Researcher: How can a small helical binder grip a surface that mixes exposed aromatic rings, polar side chains and glycine-rich loops? The target is a Streptomyces killer toxin-like beta/gamma crystallin domain-containing protein.

Target: MLRMRAKGLRARRLGLLASGALALSFLVPATASATSEGTDQAAVSCYDGSVSISLPPNGYSGTYTTSPRCNDINLRIDSGGGQWVAVCWAKYNTCQDHWTWVAEDAGYKVVATDVLDGTAFYFVTTGGGGTRTGRTAF

Starting minibinder: QLRNRIKRMISRVDREIERVQAAEAAAAGGADADAADPEHMSPEMHRLLQILSMLIMLLRQVEEADQ

The predicted pose of the binder on its target:
Amino acid sequence: MLRMRAKGLRARRLGLLASGALALSFLVPATASATSEGTDQAAVSCYDGSVSISLPPNGYSGTYTTSPRCNDINLRIDSGGGQWVAVCWAKYNTCQDHWTWVAEDAGYKVVATDVLDGTAFYFVTTGGGGTRTGRTAF
Amino acid sequence: QLRNRIKRMISRVDREIERVQAAEAAAAGGADADAADPEHMSPEMHRLLQILSMLIMLLRQVEEADQ
Repeated sequence: MLRMRAKGLRARRLGLLASGALALSFLVPATASATSEGTDQAAVSCYDGSVSISLPPNGYSGTYTTSPRCNDINLRIDSGGGQWVAVCWAKYNTCQDHWTWVAEDAGYKVVATDVLDGTAFYFVTTGGGGTRTGRTAF
Repeated sequence: QLRNRIKRMISRVDREIERVQAAEAAAAGGADADAADPEHMSPEMHRLLQILSMLIMLLRQVEEADQ
């Protein structure tokens, strides 16, 4: 007979429902917010591994191989003017269908997204004028 | 021979790209092509850039074979 009162105590928790049980559930998902810290460090690691690059007018770059440091192929142009740029896959003799405008002094632009690590690639470029210089991260 | 022919074709396509860029900038209301949306690409520009990528890829194959 006394066990029935314990069930009554469960009914009283309805008044605390908004703060008690939901708070515990939300705290567990909120602790997963530690994943956001890695995002900022991943971006710094990617660009810190960048190398200098020269980009000819209407030509191709040297060949590079993607790394775990970056998820994407990134390019910035620091002098010589902007260019349309595309990535070509050295192993398969094919280029992406997408062209990216990379403006001078605009920081890094993503030219290709979600590229597998260990992928050999080179840039193709268009635009008159002289050789552009900048950095690439991959 | 082949290398130089490809380079001449690339130069011709580049001049056509410059002509089309200038014409599209003029149609957009003046010489301020840098103010144009850089992600906006006309179908004509896209076609010329695709031709150019094929020529540059071919040039690279020819030059790599000479190595």

Modeller: It must cover greasy patches without stranding polar groups away from water. Its second helix initially runs across target W84, W99 and Y60. Every structure and change in binding here is computed, not measured.

Researcher: Is the Q50H, L59I variant predicted to strengthen or weaken binding?

Modeller: Neither; predicted binding stays about the same, and the start remains the reference. In the second helix, H50 gives up glutamine's hydrogen bonds to target D97 and W99, while I59 only grazes target Y60, which leucine rests against. These losses don't explain the unchanged result.

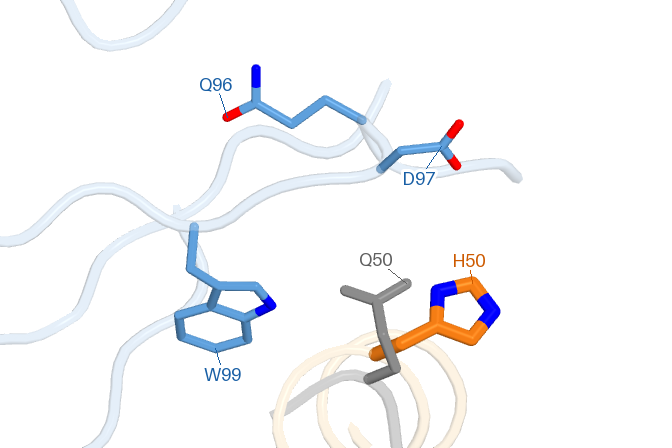
Q50H near target D97 and W99, with the old side chain gray, the new one orange and target residues blue. These views use one predicted model apiece and draw its polar contacts as dashes; the text goes by what most predictions agree on, which may be fewer bonds.

Researcher: Does I10L, L49G, E63R strengthen or weaken the complex?

Modeller: It weakens the modelled complex. Binder L49 lies against target W84 and W99; glycine leaves almost nothing there, plausibly explaining why the binder shifts. R63 keeps a hydrogen bond to target Y60 but loses glutamate's packing, and L10 loses a faint contact with target N58.

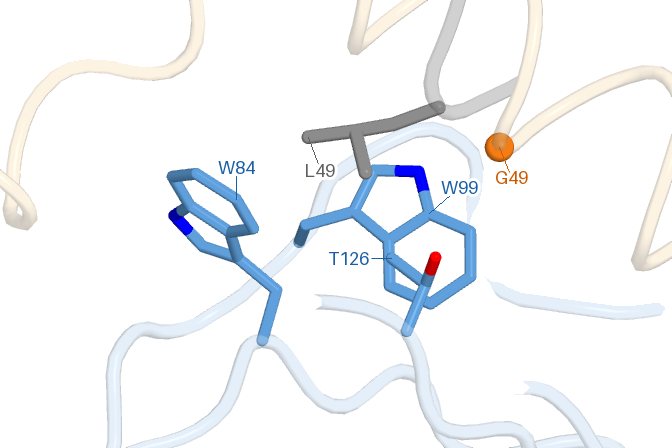
L49G beside target W84, W99 and T126.

Researcher: What is the impact of D34E, A36Y, L52F?

Modeller: Predicted binding strength increases, and this becomes the reference. Binder L52 packs against target T126, whereas phenylalanine also reaches N58, W99 and T125, suggesting that its ring fills available space. In the binder's loop, Y36 brushes target W84 and E34 makes no lasting contact. No edit can be credited alone.

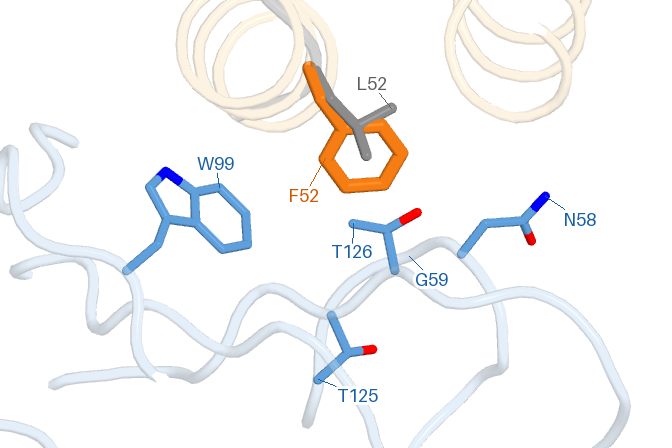
L52F among target N58, W99, T125 and T126.

Researcher: Would L49Y, F52L, M57W bind less well than the reference?

Modeller: Yes, far less well in the prediction, with no reliable placement of the binder. In the reference, binder M57 lies along target N93, T94 and C95. Rigid rings at 49 and 57 may crowd the interface, while F52L removes the recently added ring.

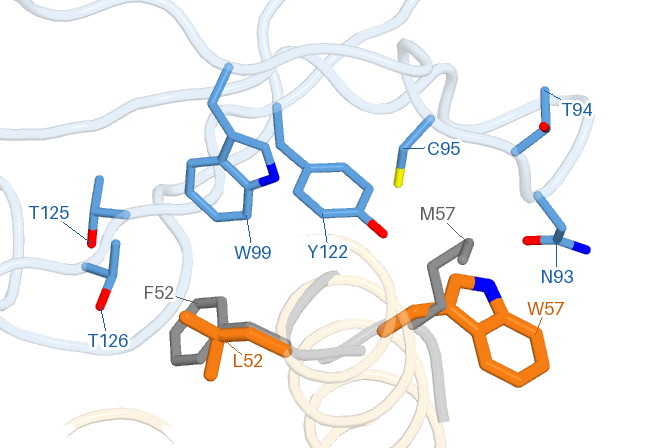
F52L and M57W near target N93, C95, W99 and T126.

Researcher: Is I17M, L59F, E63T predicted to strengthen or weaken binding?

Modeller: It is predicted to weaken it greatly. Binder L59 and E63 both pack against target Y60, with E63 also hydrogen bonding; their replacements only skim it. Threonine is probably too short. M17, like isoleucine, hardly meets target T126, but nearby binder D14 loses its hydrogen bonds to target N58 and T126.

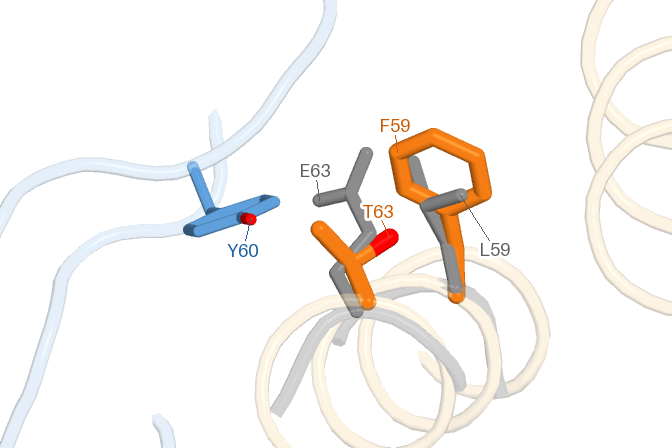
E63T and L59F beside target Y60.

Researcher: Does Q21H, A33P strengthen or weaken the complex?

Modeller: It strengthens the computed complex and becomes the reference. In the first helix, H21 keeps glutamine's hydrogen bond to target W84 and adds packing against W84 and W101, as suits a polar ring. P33 grazes target W101 and may stiffen the binder's loop. Binder D14 also gains hydrogen bonds to the backbone of target G127 and G128.

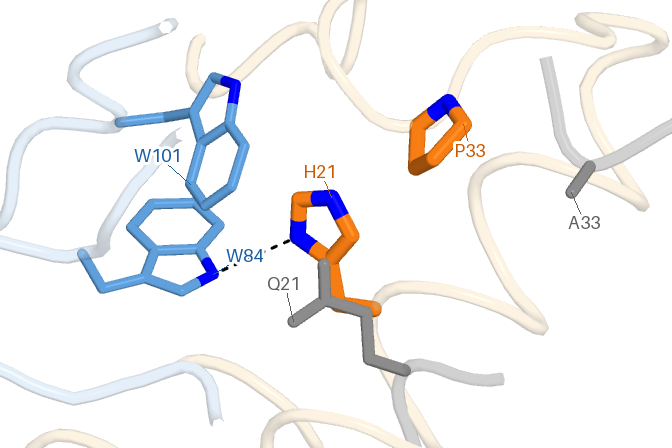
Q21H and A33P near target W84 and W101.

Researcher: How do Y36A, S53Q and I56V together affect binding?

Modeller: Predicted binding strength decreases. Binder Y36 packs against target W84 and W101 in the reference, and alanine reaches neither. Binder E34 also loses hydrogen bonds to target G82, W101 and E104, suggesting a loosened loop. Q53 adds target W99 to serine's C95 contact, and V56 retains target G59, Y60 and V124.

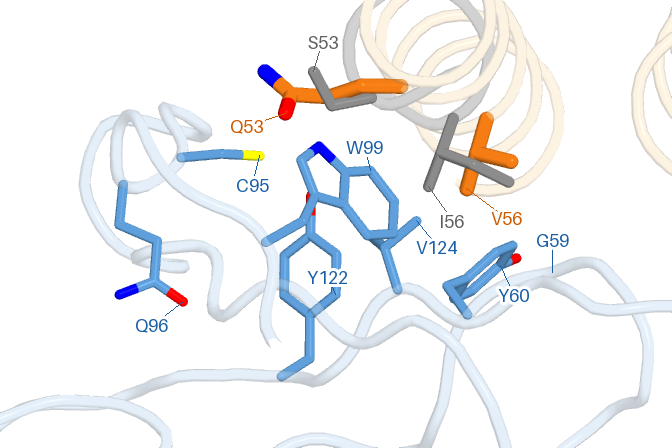
I56V and S53Q near target Y60, C95, W99 and V124.

Researcher: Would just Y36A and S53Q bind less well than the reference?

Modeller: Yes, the prediction is weaker, so the decline doesn't require I56V. The same loop contacts disappear, while binder Q53 still meets target C95. Losing tyrosine is the likelier cause, though glutamine could contribute.

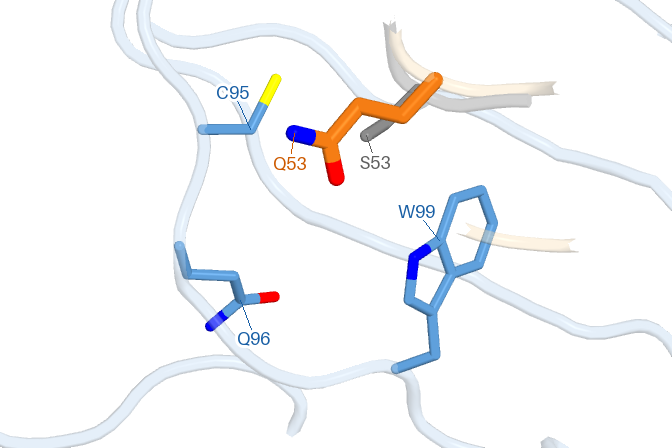
S53Q beside target C95, Q96 and W99.

Researcher: Is P38A, M45T, I56V predicted to strengthen or weaken binding?

Modeller: It is predicted to weaken it. The binder's loop residue P38 touches target W84 and W101; alanine keeps only W84, and binder Y36 also leaves W101. Proline may hold the loop in shape. T45 still meets target W84 and V56 keeps its partners, though both offer less nonpolar surface.

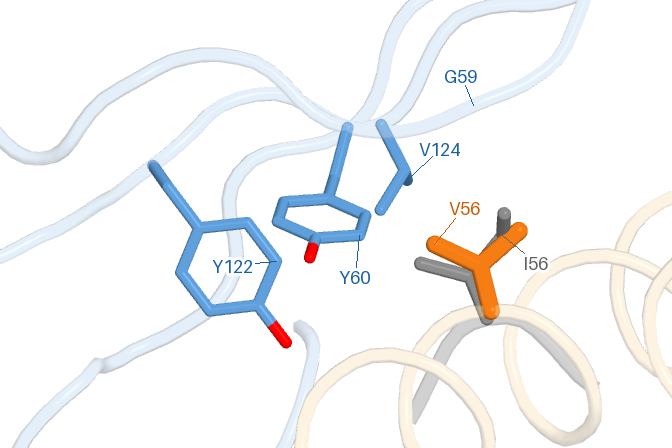
I56V among target G59, Y60 and V124.

Researcher: Does S11F, L49K strengthen or weaken the complex?

Modeller: It greatly weakens the modelled complex. Binder K49 still lies against target W84 and W99 and adds a hydrogen bond to T126, but burying a charge there is probably costly. F11 loses serine's faint contact with target N58. The binder shifts, and its D14 loses bonds to target T126 and G127.

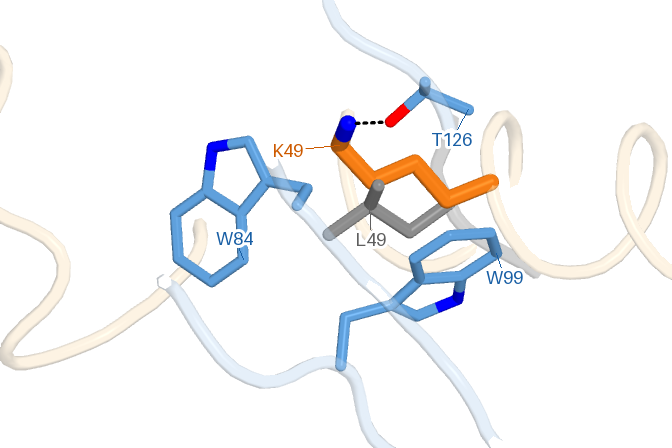
L49K among target W84, W99 and T126.

Researcher: What is the impact of L49W, F52T, M57W?

Modeller: Predicted binding strength falls sharply, and no dependable arrangement emerges. Threonine probably cannot cover the target patch beneath binder F52, while the new tryptophans may be too bulky. Both variants containing M57W lack a reliable placement, but both also alter 49 and 52.

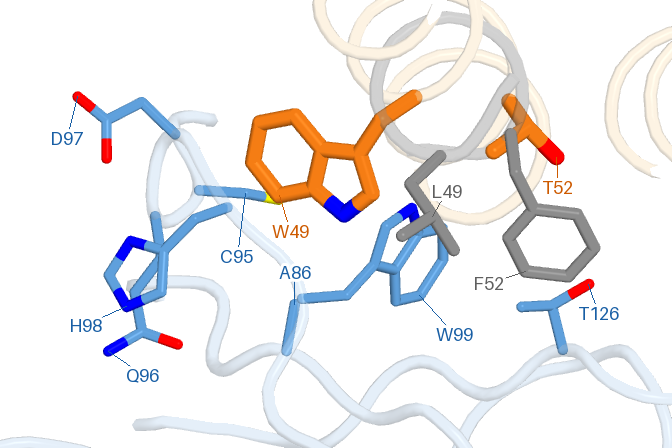
L49W and F52T near target C95, W99 and T126.

Researcher: Would F52W, S53M, L59A bind less well than the reference?

Modeller: Yes, it is expected to bind far less well. Binder W52 adds target G59 and V124, and M53 adds target W99. However, A59 abandons target Y60, and binder M57 loses its backbone hydrogen bond to target N93. Extra bulk may displace the helix despite making more contact locally.

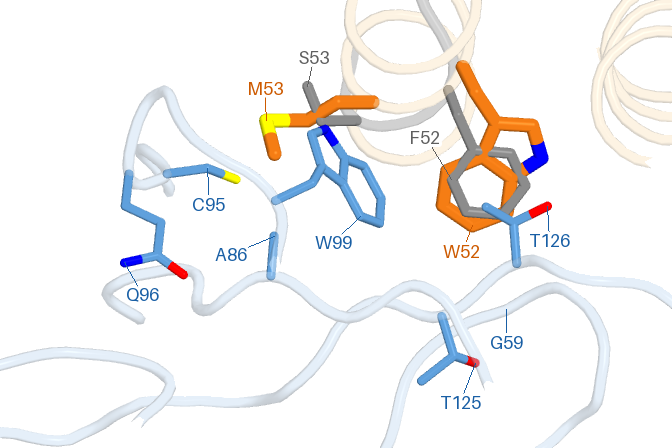
F52W and S53M near target G59, C95, W99 and T126.

Researcher: Is P33H, Y36I, L59F predicted to strengthen or weaken binding?

Modeller: It is predicted to weaken it. Binder I36 loses tyrosine's packing against target W84 and W101, so greasiness without a ring's reach seems insufficient. H33 grazes target W101 as proline does, and F59 keeps contact with target Y60 this time.

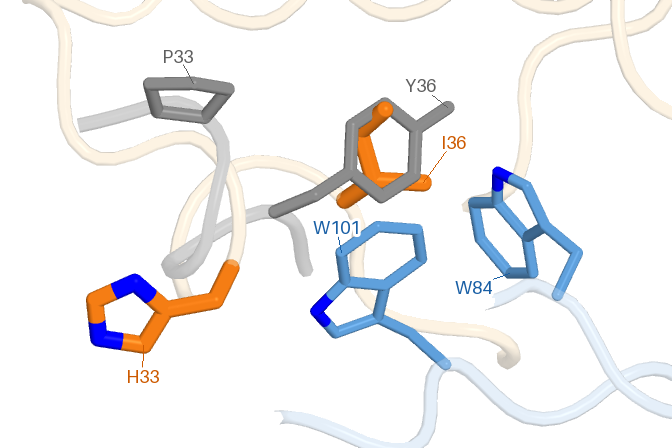
Y36I and P33H near target W84 and W101, with the old binder overlaid on the new pose.

Researcher: Does D14R, L49F strengthen or weaken the complex?

Modeller: The computed complex is much weaker. Binder D14 hydrogen bonds to target N58, T126 and the G127 and G128 backbone. Arginine, a long donor replacing a short acceptor, keeps only packing against N58. Binder F49 retains both target tryptophans and adds T126, which evidently doesn't rescue the pair.

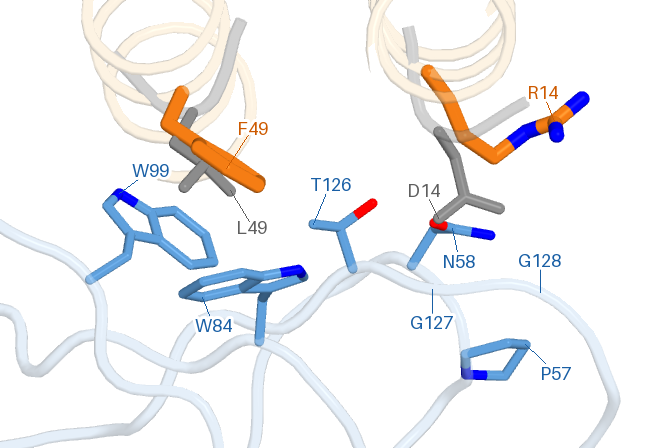
D14R and L49F near target N58, W84, W99 and T126.

Researcher: How do P38F and L49W affect binding?

Modeller: Predicted binding strength drops steeply. Binder F38 loses target W101, and W49 loses target W84 while keeping W99. Binder D14 also lets go of the target's glycine backbone. Larger rings seem to fit these positions poorly.

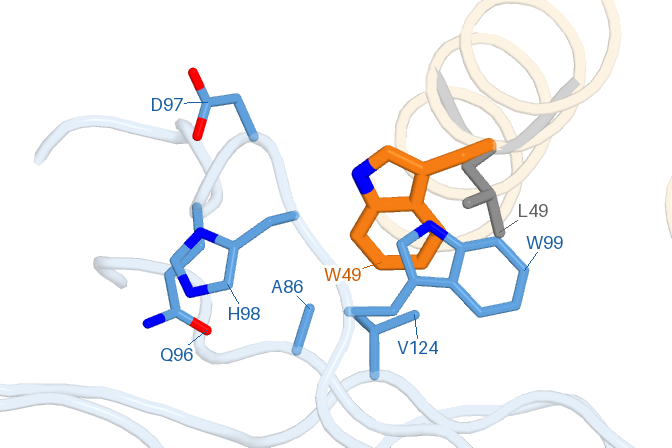
L49W near target A86 and W99, with the old binder overlaid on the new pose.

Researcher: Would D14Q, R60V bind less well than the reference?

Modeller: Yes, predicted binding is weaker. Binder Q14 touches target N58 but loses aspartate's hydrogen bonds, suggesting that length and charge matter. Binder V60 still packs against target Y60 and Y122 but cannot replace arginine's hydrogen bond to N93.

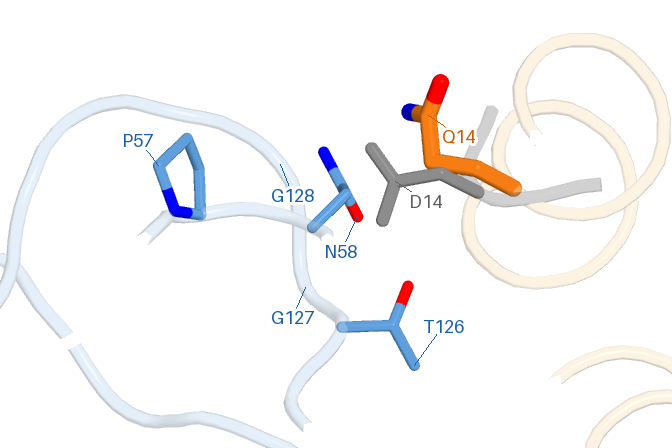
D14Q beside target N58, T126, G127 and G128.

Researcher: Which design is best overall?

Modeller: The one carrying Q21H, A33P, D34E, A36Y and L52F, predicted to bind far better than the start, with a confidently modelled interface.

Final sequence: QLRNRIKRMISRVDREIERVHAAEAAAAGGADPEAYDPEHMSPEMHRLLQIFSMLIMLLRQVEEADQ

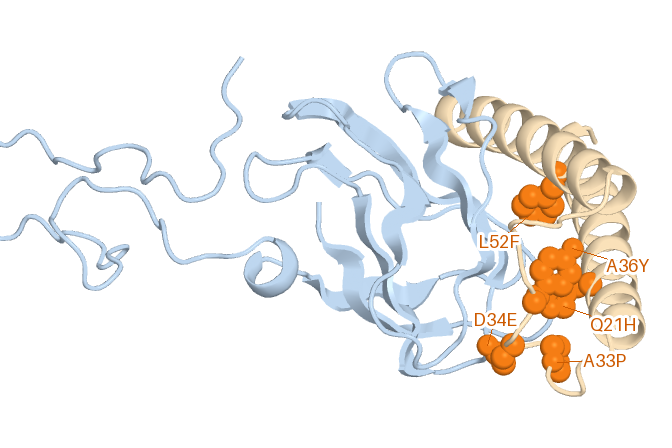
The final complex, with target pale blue, binder pale orange and side chains differing from the start as orange spheres.

Researcher: What does this target want from a binder?

Modeller: Because edits come in groups, individual preferences remain inferences. The predictions favor rings at binder 21, 36 and 38, namely histidine, tyrosine and proline, against target W84 and W101. Along the second helix, they favor leucine at 49, phenylalanine at 52 and flexible methionine at 57, with I56, L59, R60 and E63 surrounding target Y60. A short acceptor, aspartate at binder 14, suits the target's N58 and T126–G128 loop. They disfavor stripping the binder's loop of its rings, putting glycine, charge or aromatics at 49, and adding tryptophan at 52 or 57.